The binder covers a patch of strands and neighbouring loops on ENN18_04620, a bacterial UPF0235 protein. The strands offer a mixture of nonpolar and charged side chains, and one loop presents exposed backbone groups.

Target sequence: MFLQPSTDGVLLRVYVQPKASREGIAGYHGDALKIRLKAPPVEGEANAACIRFLASLFGLPQTNLSIKTGHKSRLKLIEMEGVSIEEIRKVIVAQPALSS

Starting design, a 72-residue minibinder: KKEAIKKLKELFKGNPEFSFKIQFYELLEEEEEEEENEEDKLEILNILYEAAKKAGYKHEKEAKELIEILKQ

A model of the two together, with the target as the first chain:
Amino acid sequence: MFLQPSTDGVLLRVYVQPKASREGIAGYHGDALKIRLKAPPVEGEANAACIRFLASLFGLPQTNLSIKTGHKSRLKLIEMEGVSIEEIRKVIVAQPALSS
Amino acid sequence: KKEAIKKLKELFKGNPEFSFKIQFYELLEEEEEEEENEEDKLEILNILYEAAKKAGYKHEKEAKELIEILKQ
Repeated sequence: MFLQPSTDGVLLRVYVQPKASREGIAGYHGDALKIRLKAPPVEGEANAACIRFLASLFGLPQTNLSIKTGHKSRLKLIEMEGVSIEEIRKVIVAQPALSS
Repeated sequence: KKEAIKKLKELFKGNPEFSFKIQFYELLEEEEEEEENEEDKLEILNILYEAAKKAGYKHEKEAKELIEILKQ
């Protein structure tokens, strides 16, 4: 399960695939949501692109998202404030890459 | 170290948020990019340590000791 309610919001596990030709949800990597990003595999650029992508996807200000840990890894633990887990699920199930 | 994580999982079996964070630590351990992950592993262990400190569990000291073993 890649989603978990937390005290301050929702925790999300993501696996980042950098240097992609298109940004988007690309399925799963184990128990993490796999996302493609155009950014190169450079920590600052990949992390910023990850936050921008997720904020846009879920309709949240970028300041509501943070990388709790995984700054140097492709595997990242993201915390999202100001949103319920149910709102996050609705967006995720609507994604073409995850729906059958 | 594997025994420490196993005991930690048992201690927090009823805490979904803590269990989710332990699972993240395990996923980092499984990644082949060990050198790049060491700082992130320490960061999640510190998060777990602070959570154990705040939680008033009857086994708080044991949890802290297990987390310190993993930090080595």

All structures and outcomes here reflect computed predictions, not laboratory measurements. Each candidate makes a few swaps in the reference, the best design so far. Swapped residues always belong to the binder, and target residues are marked as such.

## Candidate 1: E39P, E43K

In helix 3, E39 forms a salt bridge with target K72, and E43 hydrogen-bonds to target T69 and H71. Predicted affinity drops sharply, and the reference stays. The model cannot place the candidate reliably. Proline may distort the helix, while lysine cannot accept hydrogen bonds as glutamate does.

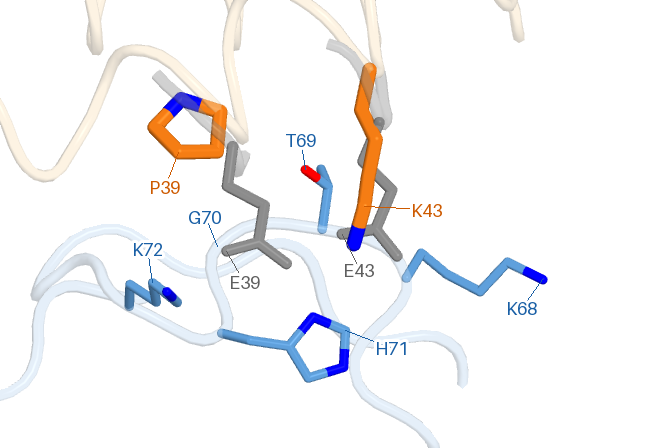
E39P and E43K beside target K68 to K72, with old side chains gray, new ones orange and target residues blue. Here and below, any dashes link polar atoms that lie close in one sampled model; the text follows the consensus of the predictions, so the two can differ.

## Candidate 2: F20Y, E43L

F20, in helix 2, nestles among target F2, L3, Q4, L11, R13 and L77, while E43 bonds to target T69 and H71. Against the reference, the pair is predicted to give a far poorer binder, with no dependable pose. Tyrosine's hydroxyl may fit badly, and leucine forfeits the side-chain hydrogen bonds.

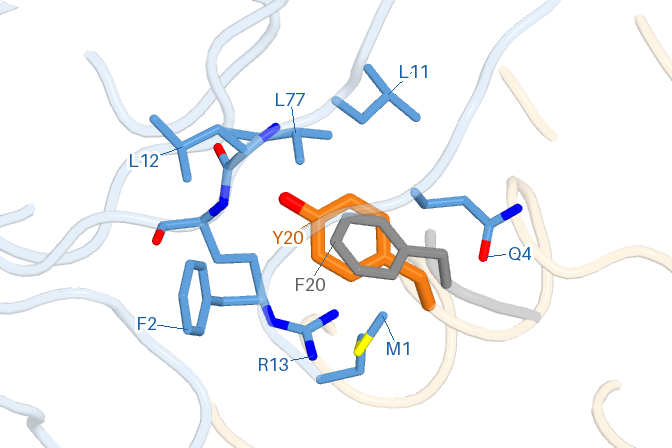
F20Y, overlaid on the earlier pose, near target F2, L11 and R13.

## Candidate 3: E31W, E43W

E31, in helix 2, only grazes target Y15 and H29, whereas E43 holds target T69 and H71. Computed binding is far down on the reference, and the docking is uncertain. Either bulky ring could crowd the interface, though losing E43 is a recurring suspect.

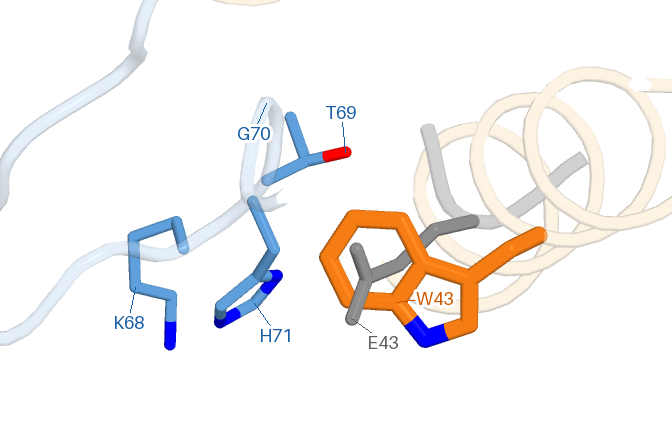
E43W, overlaid on the earlier pose, beside target T69 and H71.

## Candidate 4: L28F, N37Q

L28, in helix 2, rests on target L75, and loop residue N37 hydrogen-bonds to target S73. Put simply, this candidate is predicted to stick far less tightly. No clear arrangement emerges. Both swaps enlarge a side chain, so space may be limited.

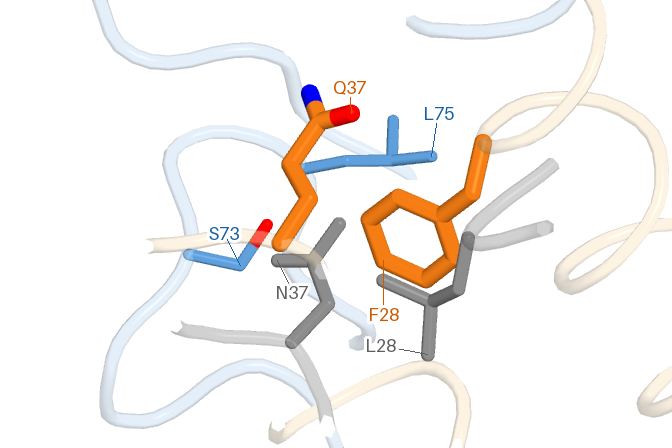
L28F and N37Q with target S73 and L75.

## Candidate 5: P16S, L27E

In helix 2, P16 brushes target Q4, and L27 lies against target R13 and L75. The affinity prediction falls steeply, and the binder's position is unresolved. Glutamate puts a charge beside nonpolar target L75 and acidic target D31, a plausible cause that this pair cannot isolate.

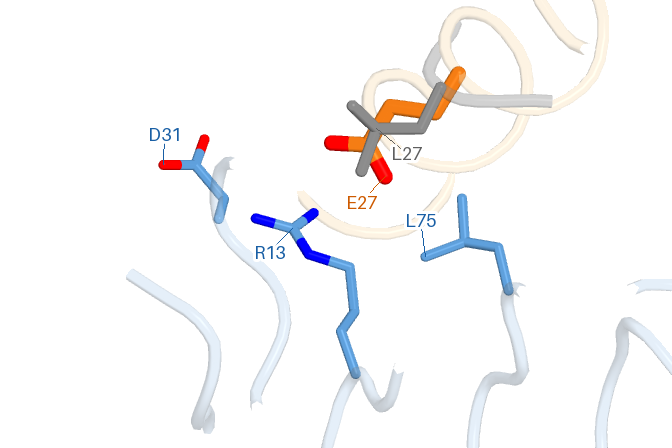
L27E among target R13, D31 and L75.

## Candidate 6: F24R, L27F, E36D

F24, in helix 2, spans target R13, T69 and L75 to L77. L27 meets target R13 and L75, and loop residue E36 skims target K72. The trio is predicted to leave a much poorer binder than the reference, without a trustworthy pose. Arginine probably suits this partly greasy, already positive site badly.

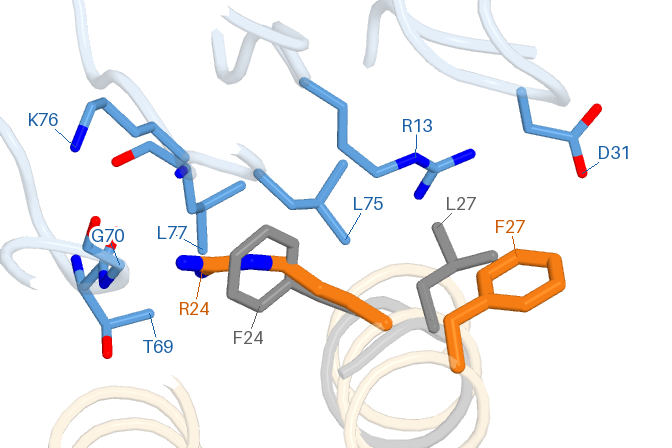
F24R and L27F, overlaid on the earlier pose, near target R13, L75 and L77.

## Candidate 7: F20Y, E39D

F20 fills the site around target L11 and R13, and E39 pairs with target K72. Modelled binding is well below the reference, and the placement is unreliable. Both swaps are conservative, but the added hydroxyl or aspartate's shorter reach may be enough to spoil the fit.

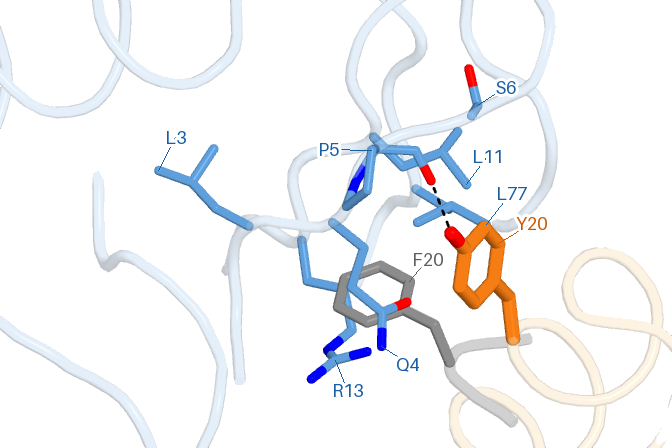
F20Y near target Q4, L11, R13 and L77.

## Candidate 8: E17R, L27F

E17, in helix 2, touches target S6 and hydrogen-bonds to the backbone of target T7. L27 sits on target R13 and L75. The binder is expected to hold far more loosely, and no convincing complex forms. Charge reversal at 17 or a rigid ring at 27 could be responsible.

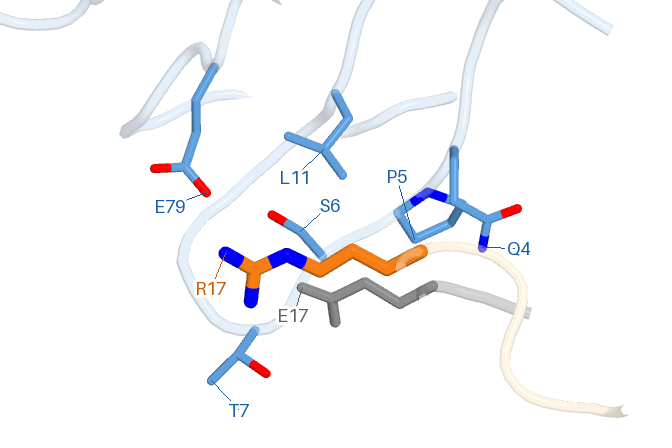
E17R, overlaid on the earlier pose, beside target S6 and T7.

## Candidate 9: P16S, L27M, E32N

P16 scarcely reaches target Q4, L27 leans on target R13 and L75, and E32, also in helix 2, has no lasting target contact. Predicted affinity rises, and this candidate becomes the reference.

S16 hydrogen-bonds to target Q4, and M27 keeps leucine's partners while adding target D31. N32 still has no steady partner. Elsewhere, binder Q23 gains a hydrogen bond to target R13, and binder E31 one to target H29. Flexible methionine may help the helix settle, though no swap earns sole credit. P16S also appears in candidate 5, which points to L27E as the problem there.

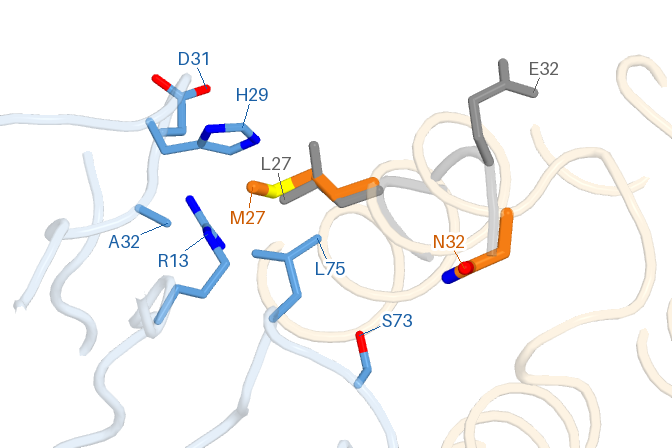
L27M and E32N near target R13, D31, S73 and L75.

## Candidate 10: M27F, E31I, E43S

M27 contacts target R13, D31 and L75. E31 bonds to target H29 and touches target L75, while E43 bonds to target T69 and H71. Against the new reference, the prediction is a far poorer binder, with its docking in doubt. Isoleucine cannot keep the bond at 31, serine may be too short at 43, and phenylalanine may crowd 27.

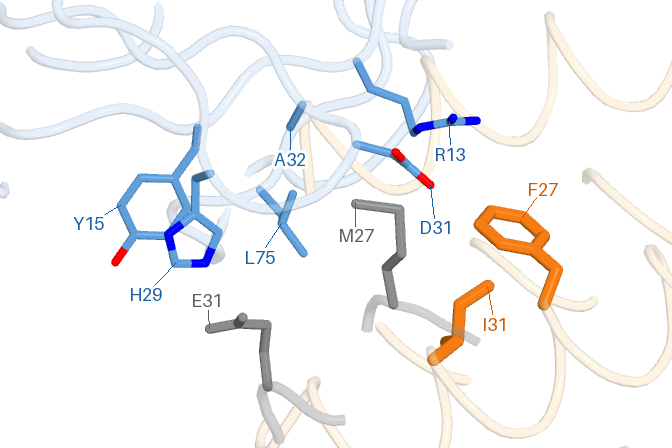
M27F and E31I, overlaid on the earlier pose, near target H29, D31 and L75.

## Candidate 11: M27W, L28H

M27 and L28 both cover target L75, with M27 extending to target R13 and D31. Computed binding falls far below the reference, and the model finds no settled pose. Rings may fit this spot less well than aliphatic chains, and histidine also adds polarity.

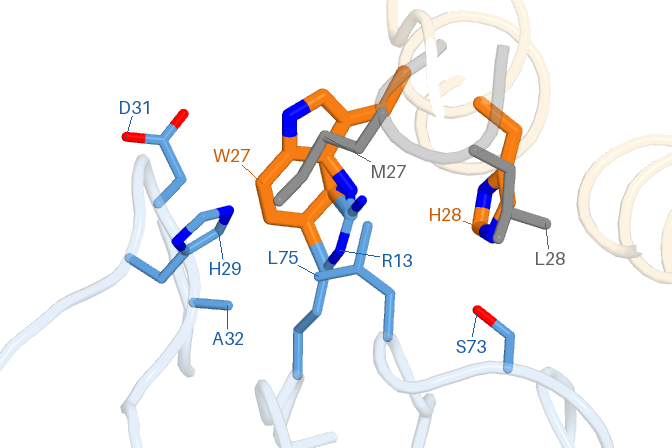
M27W and L28H around target D31 and L75.

## Candidate 12: F20M, I47S

F20 occupies the site by target L11 and R13, and I47, in helix 3, rests against target K68. In short, the binder is predicted to grip much less tightly. Its location is uncertain. Methionine lacks the flat ring and serine gives up nonpolar bulk, so both may weaken packing.

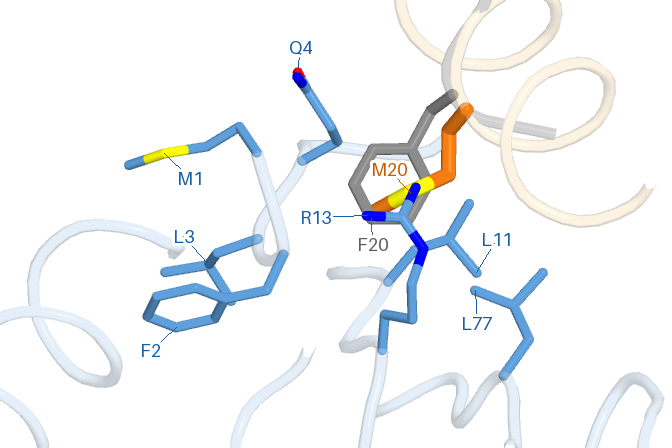
F20M among target F2, L11, R13 and L77.

## Candidate 13: E17Q, I47N

E17 now just lies against target S6, and I47 against target K68. Predicted affinity is sharply down, with no reliable geometry. The old contacts explain little, although this is another polar replacement for I47, which may help support helix 3.

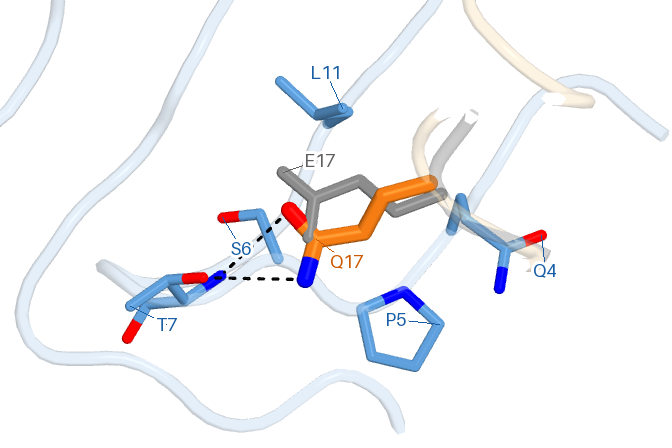
E17Q beside target Q4, S6 and T7.

## Candidate 14: F20M, F24M, L28Y

F20, F24 and L28 form a nonpolar stripe on helix 2, running across target L11, R13, L75 and L77. Compared with the reference, a far poorer binder is predicted, and no pose is convincing. Removing the central rings while enlarging 28 probably disrupts the match in shape.

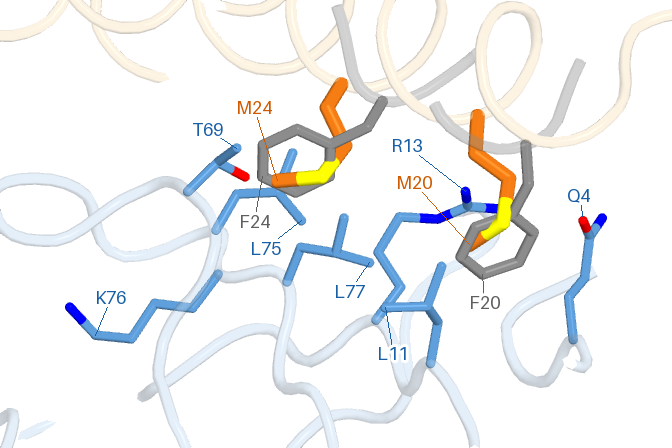
F20M and F24M over target L11, R13, L75 and L77.

## Candidate 15: E17N, E31R, D40E

E17 touches target S6, and E31 bonds to target H29. D40, in helix 3, hydrogen-bonds to the backbone of target H71, K72 and S73. Modelled binding is far down, and the complex is poorly defined. Glutamate may overshoot the loop that aspartate fits, though either other swap could contribute.

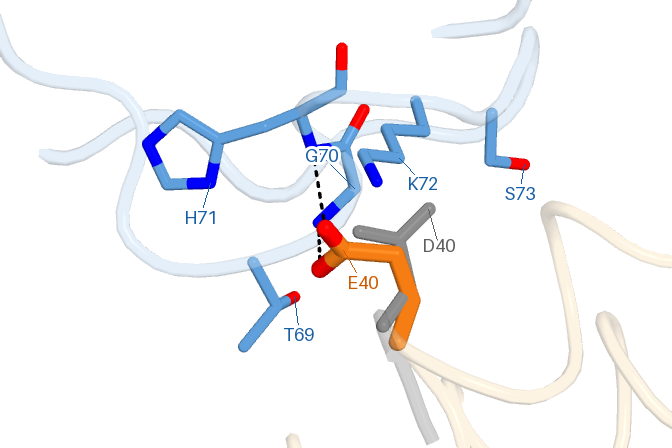
D40E against the target stretch from T69 to S73.

## Candidate 16: I22L, I44A

I22, in helix 2, makes no sustained target contact, while I44, in helix 3, presses on target T69. Put simply, the pair is predicted to make the binder stick more tightly, and it becomes the reference.

L22 stays off the target, and A44 only grazes target T69. Binder K21 gains contact with target L11, while binder E39 stops packing against target K72. These contacts do not explain the gain, but the helices may sit together differently.

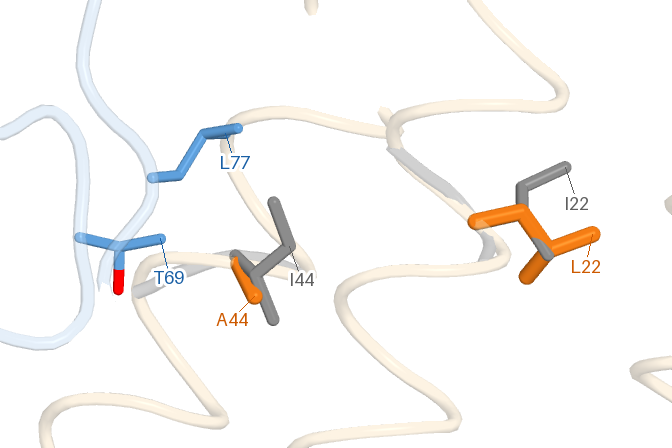
I22L and I44A with target T69 and L77.

## Candidate 17: S16Q, M27S

S16 hydrogen-bonds to target Q4, and M27 lies across target R13, D31 and L75. Predicted affinity goes down, so the reference stands. Q16 hardly meets target Q4, and S27 retains only a faint touch on target L75. The lost bond and lost packing probably both matter.

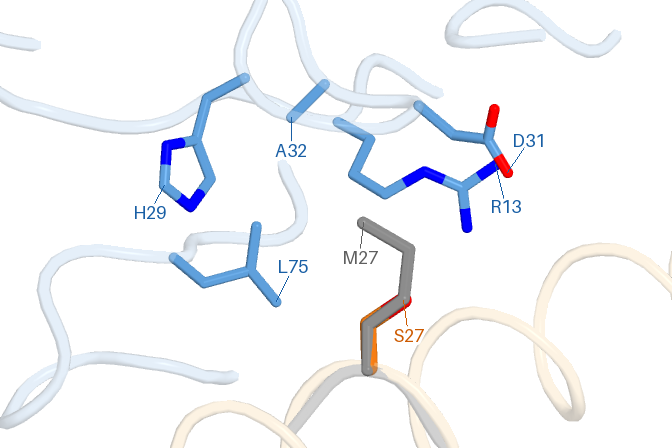
M27S near target R13, D31 and L75.

## Candidate 18: K21L, Q23L

In helix 2, K21 rests on target L11, and Q23 hydrogen-bonds to target R13 and D31. Against the reference, the pair is predicted to give a better binder, and both swaps are kept.

L21 meets target L77, and L23 lies against target R13 and D31 without the hydrogen bonds. Binder E17 gains target Q4, binder F20 trades target L77 for L12, and binder M27 loses target R13. Broader nonpolar packing may outweigh the lost polar contacts.

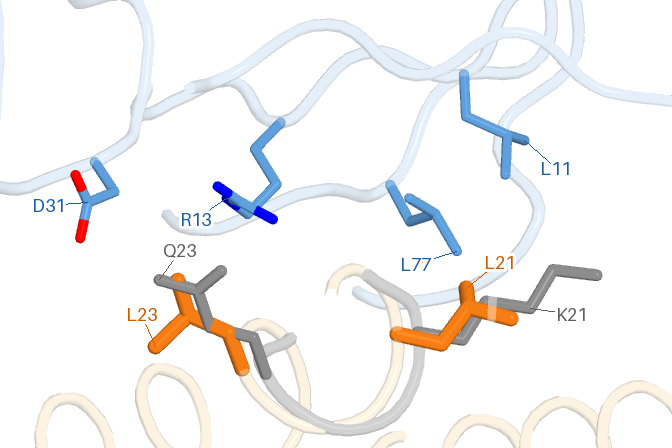
K21L and Q23L with target L11, R13, D31 and L77.

## The final design

Candidate 18 is the best overall, carrying P16S, K21L, I22L, Q23L, L27M, E32N and I44A. It is predicted to bind far better than the start, with a confidently modelled interface in which binder N32 hydrogen-bonds to target S73.

Final sequence: KKEAIKKLKELFKGNSEFSFLLLFYEMLEEENEEEENEEDKLEALNILYEAAKKAGYKHEKEAKELIEILKQ

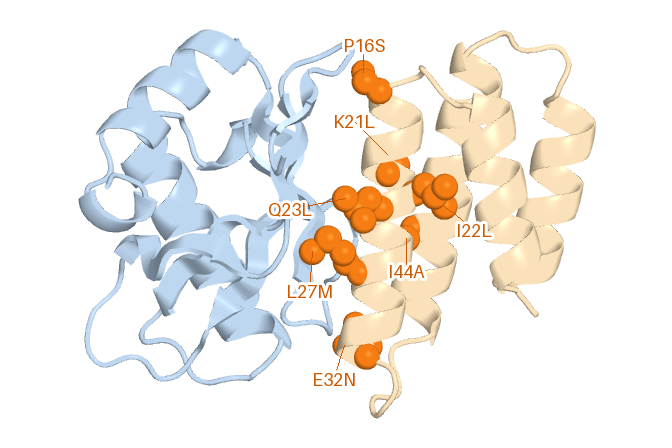
The final complex, with the target pale blue, the binder pale orange and changed side chains as orange spheres.

## What this target wants

The predictions favor a nonpolar face on binder helix 2 over target L11, R13, L75 and L77. That means phenylalanine at 20 and 24, leucine at 21, 23 and 28, and flexible methionine at 27. At the edges, they favor binder S16 and E31 as hydrogen-bond partners for target Q4 and H29.

On helix 3, they favor acidic side chains facing the target's T69 to S73 stretch: E39 for the lysine, D40 for the loop backbone, and E43 for the threonine and histidine. Nonpolar I47 lies alongside, and alanine suffices at 44.

The predictions argue against rings at 27 or 28, charged or very small residues at 27, polar residues at 47, and replacing the central phenylalanines, E17 or those helix 3 acids. Every swap comes with at least one other, so each single-position preference remains an inference.